The target was a type II toxin-antitoxin system RelE/ParE family toxin from Citromicrobium.

Target sequence: MTDLVISEAARADLREIVDYIARDNPERAETFLDELLARITAVAEHPQAYPVRTDWPVPVRAAVHRRYLIVFREQEQRVEIARVLHSARDIPAILRDQ

Starting nanobody, numbered sequentially along the chain: QVQLQESGGGLVQAGGSLRLSCTASGRTSIINGMGWFRQAPGKDREFVAAINWLSGNTDNAGSVKGRFTISRDNAKNTVYLQMNSLKPEDTAVYYCAAIHVLYGFSRDNFAYWGQGTQVTVSS

Backbone model:
Amino acid sequence: MTDLVISEAARADLREIVDYIARDNPERAETFLDELLARITAVAEHPQAYPVRTDWPVPVRAAVHRRYLIVFREQEQRVEIARVLHSARDIPAILRDQ
Amino acid sequence: QVQLQESGGGLVQAGGSLRLSCTASGRTSIINGMGWFRQAPGKDREFVAAINWLSGNTDNAGSVKGRFTISRDNAKNTVYLQMNSLKPEDTAVYYCAAIHVLYGFSRDNFAYWGQGTQVTVSS
Repeated sequence: MTDLVISEAARADLREIVDYIARDNPERAETFLDELLARITAVAEHPQAYPVRTDWPVPVRAAVHRRYLIVFREQEQRVEIARVLHSARDIPAILRDQ
Repeated sequence: QVQLQESGGGLVQAGGSLRLSCTASGRTSIINGMGWFRQAPGKDREFVAAINWLSGNTDNAGSVKGRFTISRDNAKNTVYLQMNSLKPEDTAVYYCAAIHVLYGFSRDNFAYWGQGTQVTVSS
């Protein structure tokens, strides 16, 4: 059984996304959060289905949901969600500054 | 919305055991943790025990450590509190509570609450 951890940074990312959508559409913010959580659960079930990104400055994996990337690590049967970032952002720069 | 329903409360003699259950319904996908608080008459509500829904890690109040065990059954969306070696001071209303996934696993982050179940420990 693979442990799943959502990091504090990823929780903050999720809150920001939910708050952004909720300004205009509170119901959609709730359903979008449900979609992201379902995707996170699916990632934790099969983390090796998402190859480590060799083009990024740190050894992480990513899954896509809509215009967002779920950035995560898998080690020792543990999946840690590191970030949830809009795909239009400069992902390598964000990851490098960590 | 998440709804929480407690069961298993009742009357028990000192030294006895009791098992509480709490089942979550509604948007259970958003649960990060579940736990138990209790409130005796005339006292403040106090933390008893909690379990992280994703990792299974537990947090227990010192006053019940070694006597109470929290566990979960994710398939049934249910958390259990096994209470052993009960004392009259354990008499209280026991409330099930849950943490939203957007917030961390901490005693201060419980946002959803059940209606409570009475536990009475007689001497």

Every structure and binding outcome described here came from computation rather than experiment.

## R27L+Y103E

Predicted engagement of the target by the R27L+Y103E variant waned sharply relative to the starting nanobody, the first template. In that template, Arg27 of CDR1 formed a salt bridge with target Asp34, while Tyr103 of CDR3 lay against target Arg15 and made a backbone hydrogen bond to target Arg11. Leucine could not replace the charge pair, but the variant had no reliable bound arrangement, and the effects of the two edits could not be separated.

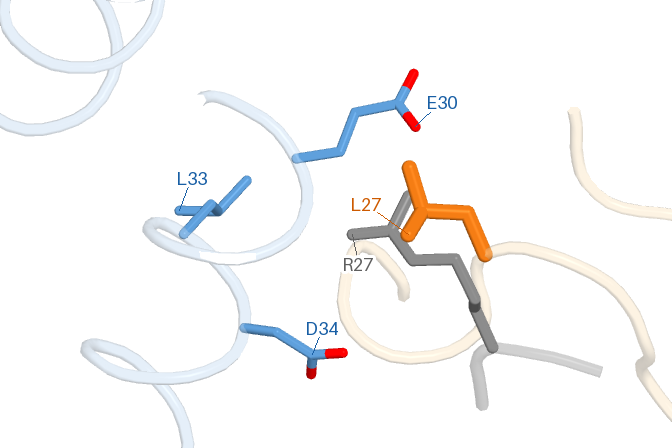
R27L beside target Glu30, Leu33 and Asp34, with the old side chain gray, the new one orange and target residues blue. Each close-up shows one of several predicted models, with close polar atoms joined by dashes; the description keeps to bonds found in a majority of the models.

## R27Y+L102I

R27Y+L102I left the binder's modelled hold on the target far looser than the template's. Binder Leu102 had nestled against target Leu14, Arg15 and Leu33, with a backbone hydrogen bond to Arg15. Isoleucine, equally hydrophobic but branched nearer the backbone, may have fitted less well, although removing the Arg27 salt bridge could also explain why the variant found no dependable placement.

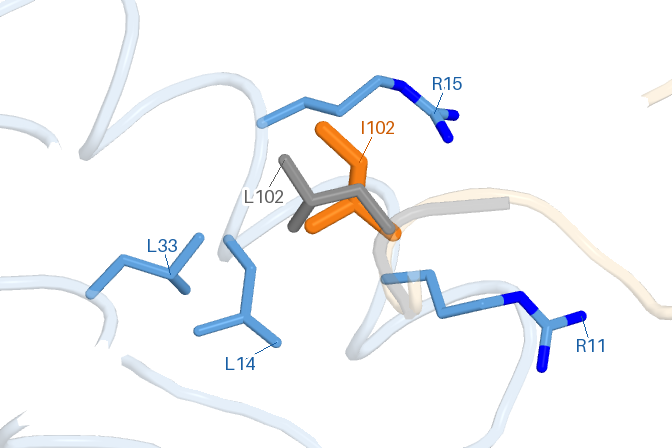
L102I among target Arg11, Leu14, Arg15 and Leu33.

## R27E+L102D

When R27E+L102D was applied, contact with the target was expected to weaken greatly. No credible complex emerged. In the template's geometry, binder Glu27 would have faced the like charge of target Asp34, and binder Asp102 would have pressed a carboxylate against target Leu14 and Leu33, both plausible penalties.

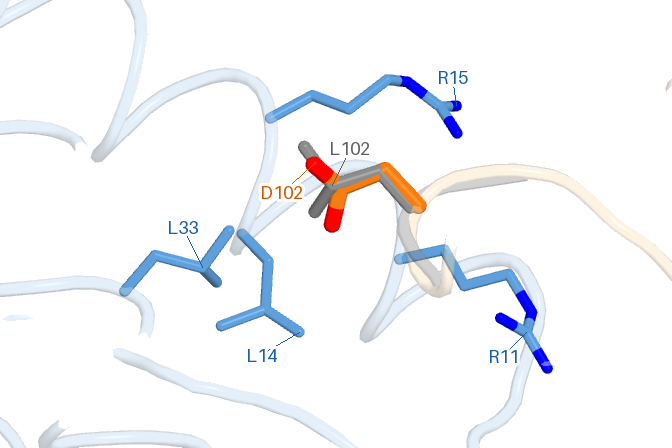
L102D laid onto the template's pose, with target Arg11, Leu14, Arg15 and Leu33.

## V101K+Y103D

The binder bearing V101K+Y103D was predicted to engage the target much less tightly than the template did. Binder Val101 had rested on target Leu37 and, like Tyr103, made a backbone hydrogen bond to target Arg11. Lysine probably suited neither that nonpolar surface nor the nearby positive charge, but the variant's placement was too uncertain to show which edit mattered.

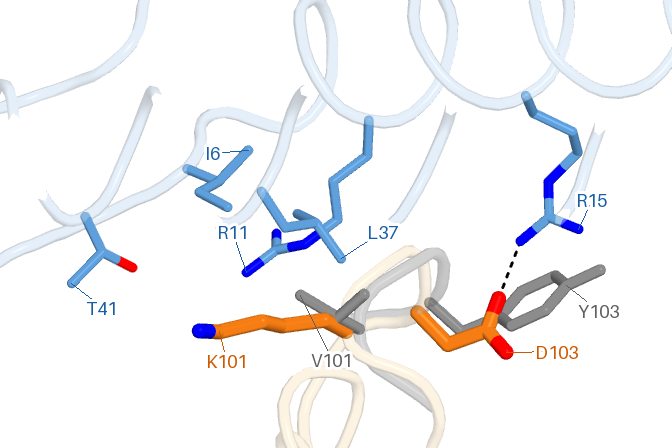
V101K+Y103D with target Ile6, Arg11, Arg15, Leu37 and Thr41.

## R27P+N32S

Computed binding, given R27P+N32S, dropped. Binder Pro27 lost the salt bridge to target Asp34, and Ser32 lacked the faint touch that Asn32 had made with target Arg11. Neither new residue held a consistent contact. The salt bridge, being the more substantial interaction, seemed the likelier cost.

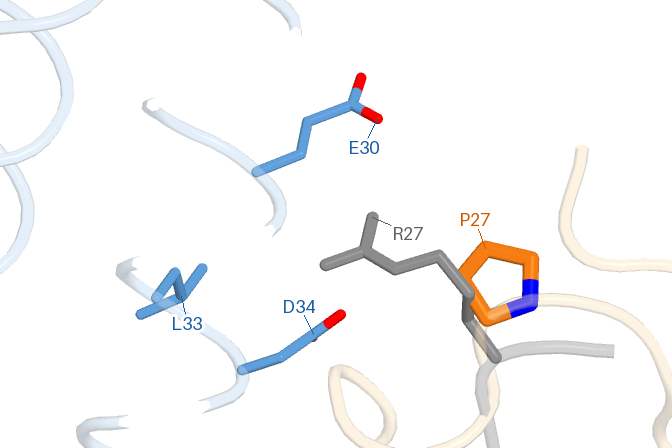
R27P near target Glu30, Leu33 and Asp34.

## R27F+S29I

R27F+S29I left the nanobody a far weaker predicted binder, without a well-defined position on the target. Binder Ser29 had grazed target Asp34 and Leu37, close to the Arg27 salt bridge. Hydrophobic replacements at both sites presumably deprived Asp34 of polar partners.

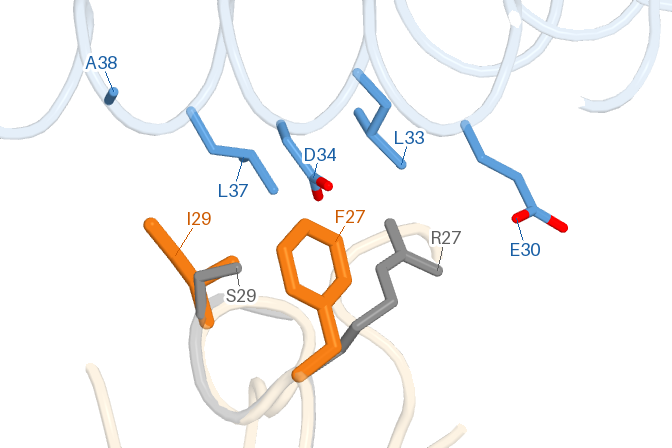
R27F+S29I laid onto the template's pose, with target Glu30, Leu33, Asp34, Leu37 and Ala38.

## R27F+L102F

Modelled engagement by the R27F+L102F variant waned steeply, and its orientation remained unresolved. The aromatic ring at binder position 102 may have been too bulky for the site leucine had occupied between target Leu14, Arg15 and Leu33. The accompanying loss of Arg27, however, prevented a conclusion about size.

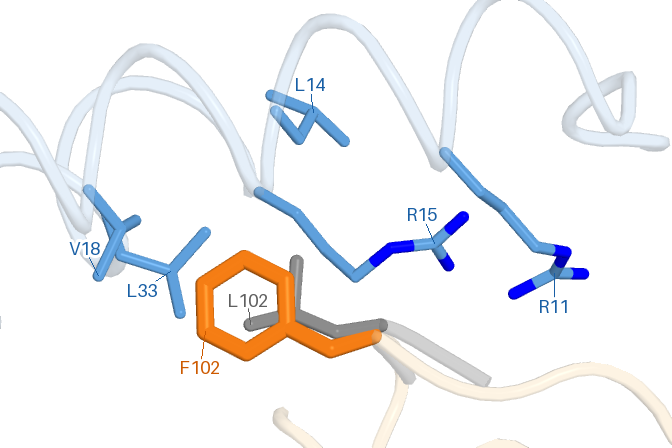
L102F superimposed on the template's pose, with target Arg11, Leu14, Arg15, Val18 and Leu33.

## R27Y+S55I

R27Y+S55I left the predicted hold much looser than the template's, with no trustworthy bound structure. Ser55 of CDR2 had only brushed Asp3 and Leu4 on a target strand. Isoleucine might have crowded that strand, while tyrosine at position 27 could offer target Asp34 a hydroxyl but no opposite charge.

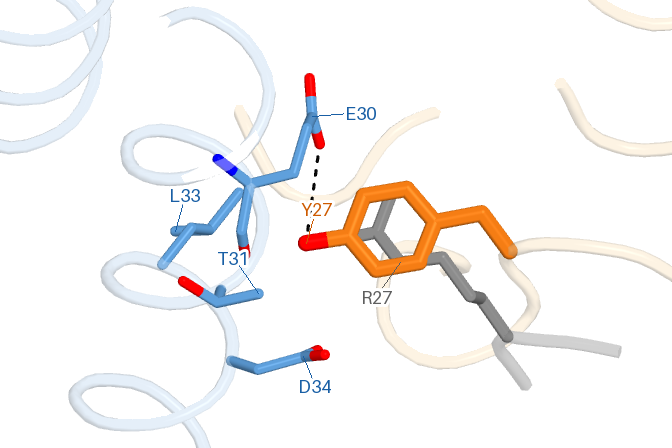
R27Y with target Glu30, Thr31, Leu33 and Asp34.

## R27L+G104K

With R27L+G104K applied, contact was expected to weaken severely. Binder Gly104 had lightly touched target Glu8 and Arg11; where the lysine went was unclear, since the variant could not be placed reliably. Every variant lacking Arg27 had so far fared poorly, which suggested that its salt bridge mattered, although none had changed it alone. The starting nanobody remained the template.

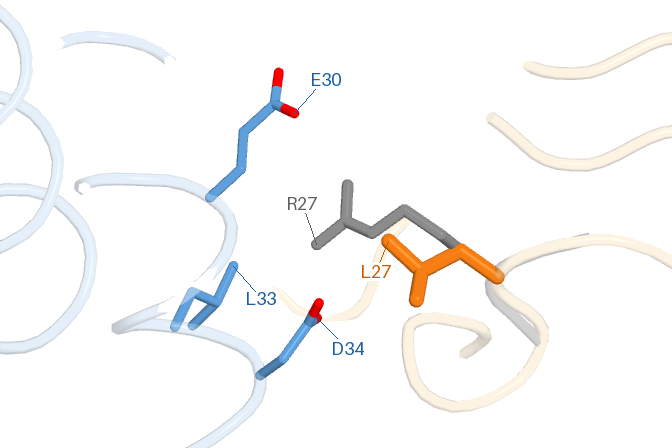
R27L laid onto the template's pose, with target Glu30, Leu33 and Asp34.

## N32F+L54Y

The binder bearing N32F+L54Y was predicted to engage the target about as tightly as the template did. Binder Phe32 settled against target Ile6 and Arg11, where asparagine had scarcely reached Arg11, and Tyr54 preserved the packing of Leu54 against target Leu4 and Ile6. Binder Ser55 also gained a main-chain hydrogen bond with Leu4. The added contacts brought no clear benefit, for reasons the structure did not reveal, and the edits were not kept.

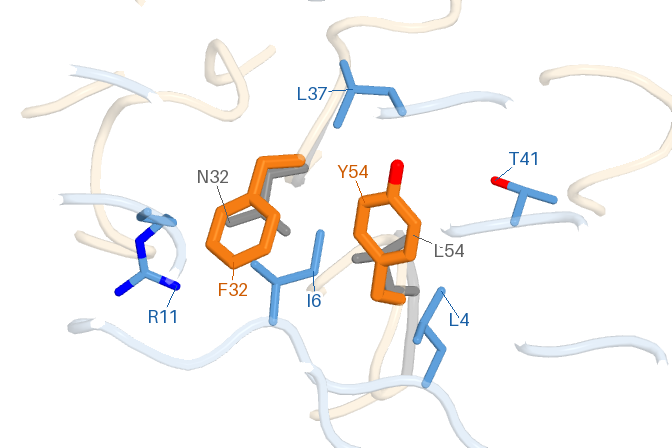
N32F+L54Y with target Leu4, Ile6, Arg11, Leu37 and Thr41.

## N52D+N57D

Predicted binding, given N52D+N57D, rose. Neither CDR2 position touched the target consistently, before or after, and the gains appeared elsewhere. Binder Arg27 added a salt bridge to target Glu30, Asn32 formed a hydrogen bond to target Arg11, and the backbone of Leu54 paired with that of target Leu4.

Aspartate adds negative charge to nearly the same shape as asparagine, so the edits may have acted indirectly, through loop conformation or longer-range electrostatics. Neither could be credited alone, and both were carried forward in the new template.

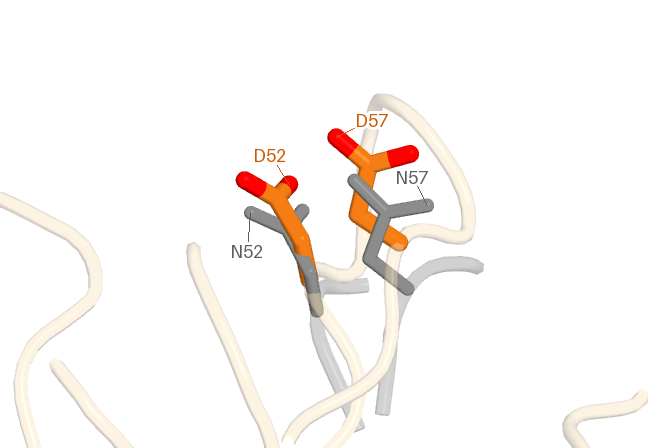
N52D+N57D, with no target residue close enough to be drawn.

## R27K+V101T

R27K+V101T left the nanobody a weaker predicted binder than the new template. Binder Lys27 kept the salt bridges to target Glu30 and Asp34 but lost arginine's packing against Glu30. Thr101 still met target Leu37 but lacked the backbone hydrogen bond to target Arg11. Even these conservative edits had a cost, perhaps because lysine lacks the broad guanidinium group, or because threonine brought a hydroxyl to a nonpolar contact.

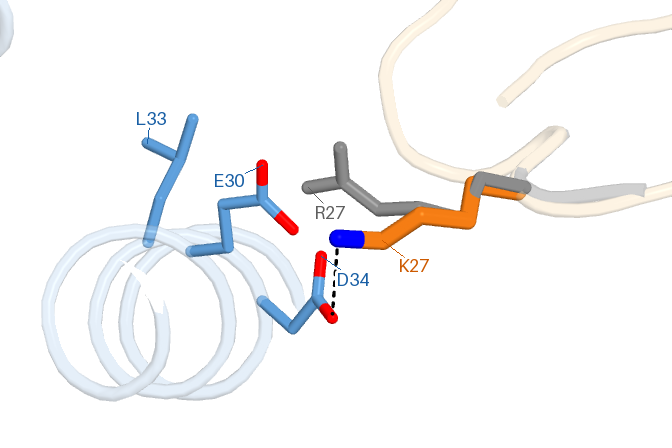
R27K beside target Glu30, Leu33 and Asp34.

## L54D+L102V

Computed engagement by the L54D+L102V variant waned greatly. Binder Asp54 gave up leucine's packing against target Leu4 and Ile6 and its backbone bond to Leu4, merely skimming target Arg11 instead. Val102 retained the partners of Leu102, although neighbouring Tyr103 lost its backbone hydrogen bond to Arg11. The contacts pointed mainly to position 54, where a carboxylate was probably a poor match for hydrophobic side chains.

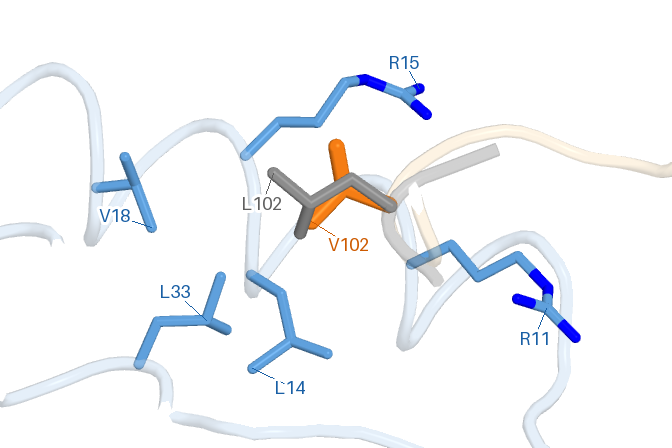
L102V among target Arg11, Leu14, Arg15, Val18 and Leu33.

## L54D+S55N

L54D+S55N left the modelled hold looser than the template's. Here binder Asp54 stayed against target Leu4 but again lost the Ile6 contact and the backbone bond. Asn55 leaned on target Asp3, while binder Arg27 ceased to pack against target Glu30. This second decline with Asp54 supported a preference for a larger, less polar residue; its smaller size suggested that the companion edits also counted.

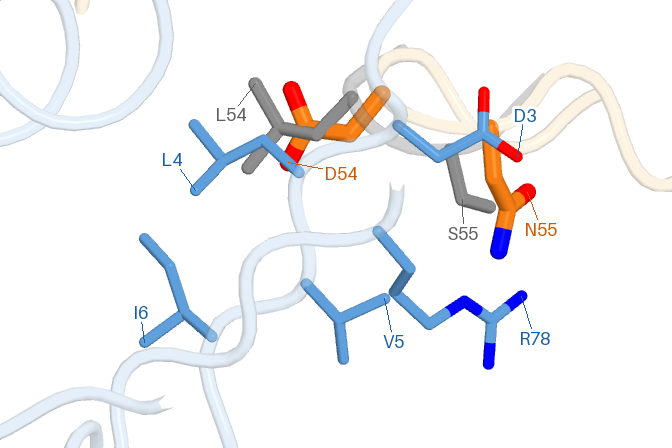
L54D+S55N with target Asp3, Leu4, Val5, Ile6 and Arg78.

## S55R+L102R

When S55R+L102R was applied, contact was expected to weaken drastically, and no convincing binding mode remained. Binder Arg102 would have brought a long cation to target Leu14 and Leu33, beside the like-charged Arg15. That was a likely mismatch, though arginine at position 55, where serine had just reached target Asp3, Leu4 and Val5, could also have interfered.

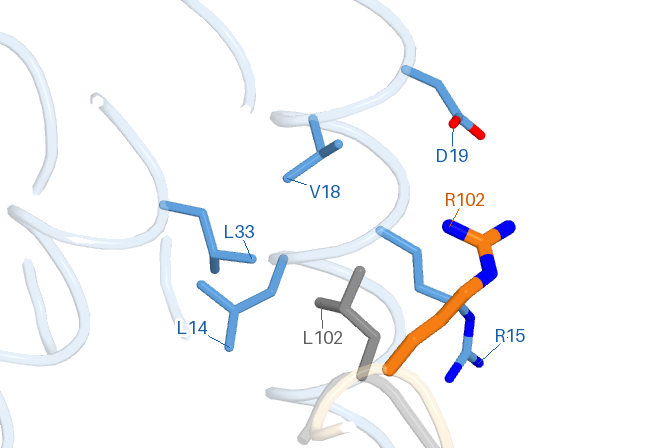
L102R laid onto the template's pose, with target Leu14, Arg15, Val18, Asp19 and Leu33.

## W53R+Y103G

The binder bearing W53R+Y103G was predicted to engage the target more tightly than the template did. Binder position 53 made no lasting contact as either tryptophan or arginine. Gly103 surrendered tyrosine's packing against target Arg15 and its backbone hydrogen bond to target Arg11, which it now only grazed, and binder Asn32 lost its hydrogen bond to Arg11 as well.

These losses did not explain the improvement, although glycine's flexibility may have let CDR3 settle more comfortably. The variant became the template, with both edits retained.

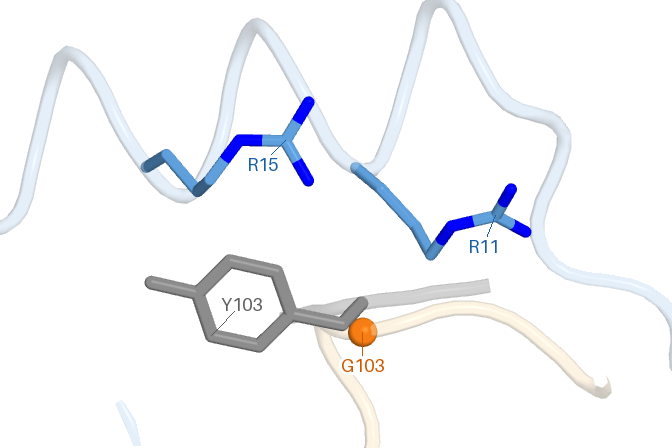
Y103G beside target Arg11 and Arg15.

## S29R+V101K

Predicted binding, given S29R+V101K, dropped far below the template's, and the complex became ill-defined. In the template, binder Ser29 was hydrogen-bonded to target Asp34 and Val101 rested on target Leu37. Long, charged side chains may have fitted neither site. Both variants containing Lys101 had fared badly, consistent with a nonpolar preference there, though neither isolated it.

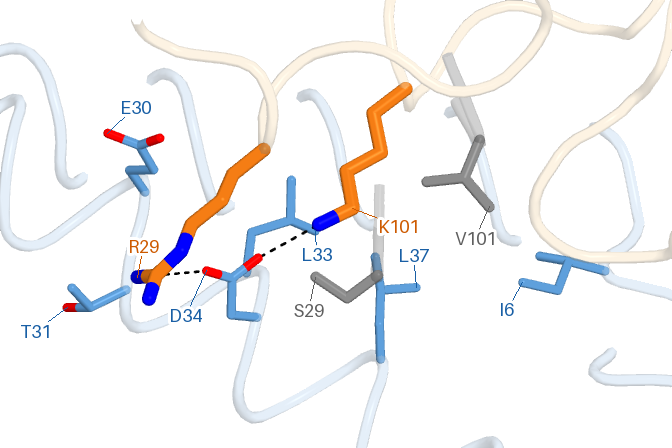
S29R+V101K with target Ile6, Glu30, Thr31, Leu33, Asp34 and Leu37.

## S55D+G104K

S55D+G104K left the nanobody a weaker binder in the model. Binder Asp55 traded serine's main-chain hydrogen bond with target Leu4 for packing against target Val5, while Lys104, like glycine, hardly met target Arg11. The hydrogen bond from binder Ser29 to target Asp34 disappeared, as did the template's salt bridge between binder Asp57 and target Arg78. An added carboxylate near target Asp3 may have displaced CDR2, though the lysine could have contributed. The template was kept.

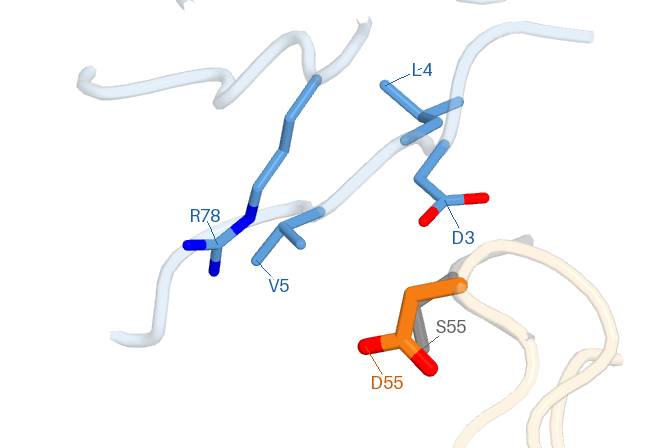
S55D with target Asp3, Leu4, Val5 and Arg78.

## The final design

The best design carried N52D+W53R+N57D+Y103G and was predicted to bind far better than the starting nanobody, with a confidently modelled interface.

Final sequence: QVQLQESGGGLVQAGGSLRLSCTASGRTSIINGMGWFRQAPGKDREFVAAIDRLSGDTDNAGSVKGRFTISRDNAKNTVYLQMNSLKPEDTAVYYCAAIHVLGGFSRDNFAYWGQGTQVTVSS

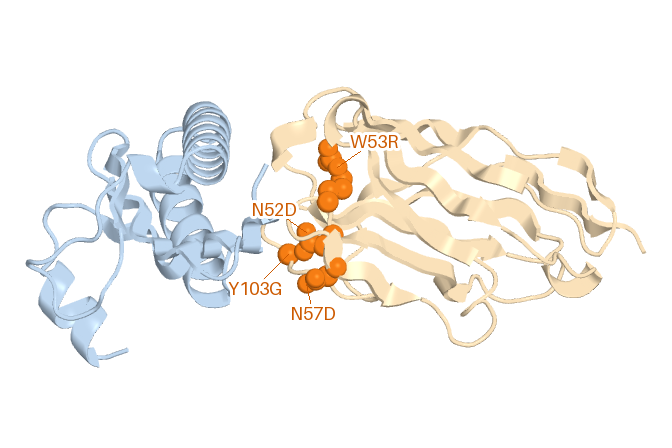
The whole final complex, with the target pale blue, the binder pale orange and side chains that differ from the start as orange spheres.

The predictions favored a binder that answered the target's charged groups with polar partners and its hydrophobic patches with nonpolar ones. At the acidic helix surface, this meant Arg27 bridging target Glu30 and Asp34, assisted by the small hydrogen-bonding Ser29. In CDR3 it meant aliphatic side chains: Val101 against target Leu37, and Leu102 against target Leu14, Arg15 and Leu33. Along the target strand, Leu54 covered Leu4 and Ile6, a role tyrosine could also fill, and both Leu54 and Ser55 bonded to the Leu4 backbone. Salt bridges from binder Asp57 to target Arg78, and from framework Arg72 to target Asp3, completed the interface.

With the caution that all edits came in pairs, the predictions disfavored replacing Arg27, even with lysine, enlarging Ser29, Ser55 or Gly104, and placing charge at positions 54, 101 or 102. Position 103 did not need its ring, although variants with an acid there fared poorly. What they favored was keeping the central contacts intact while adjusting the loop residues around them.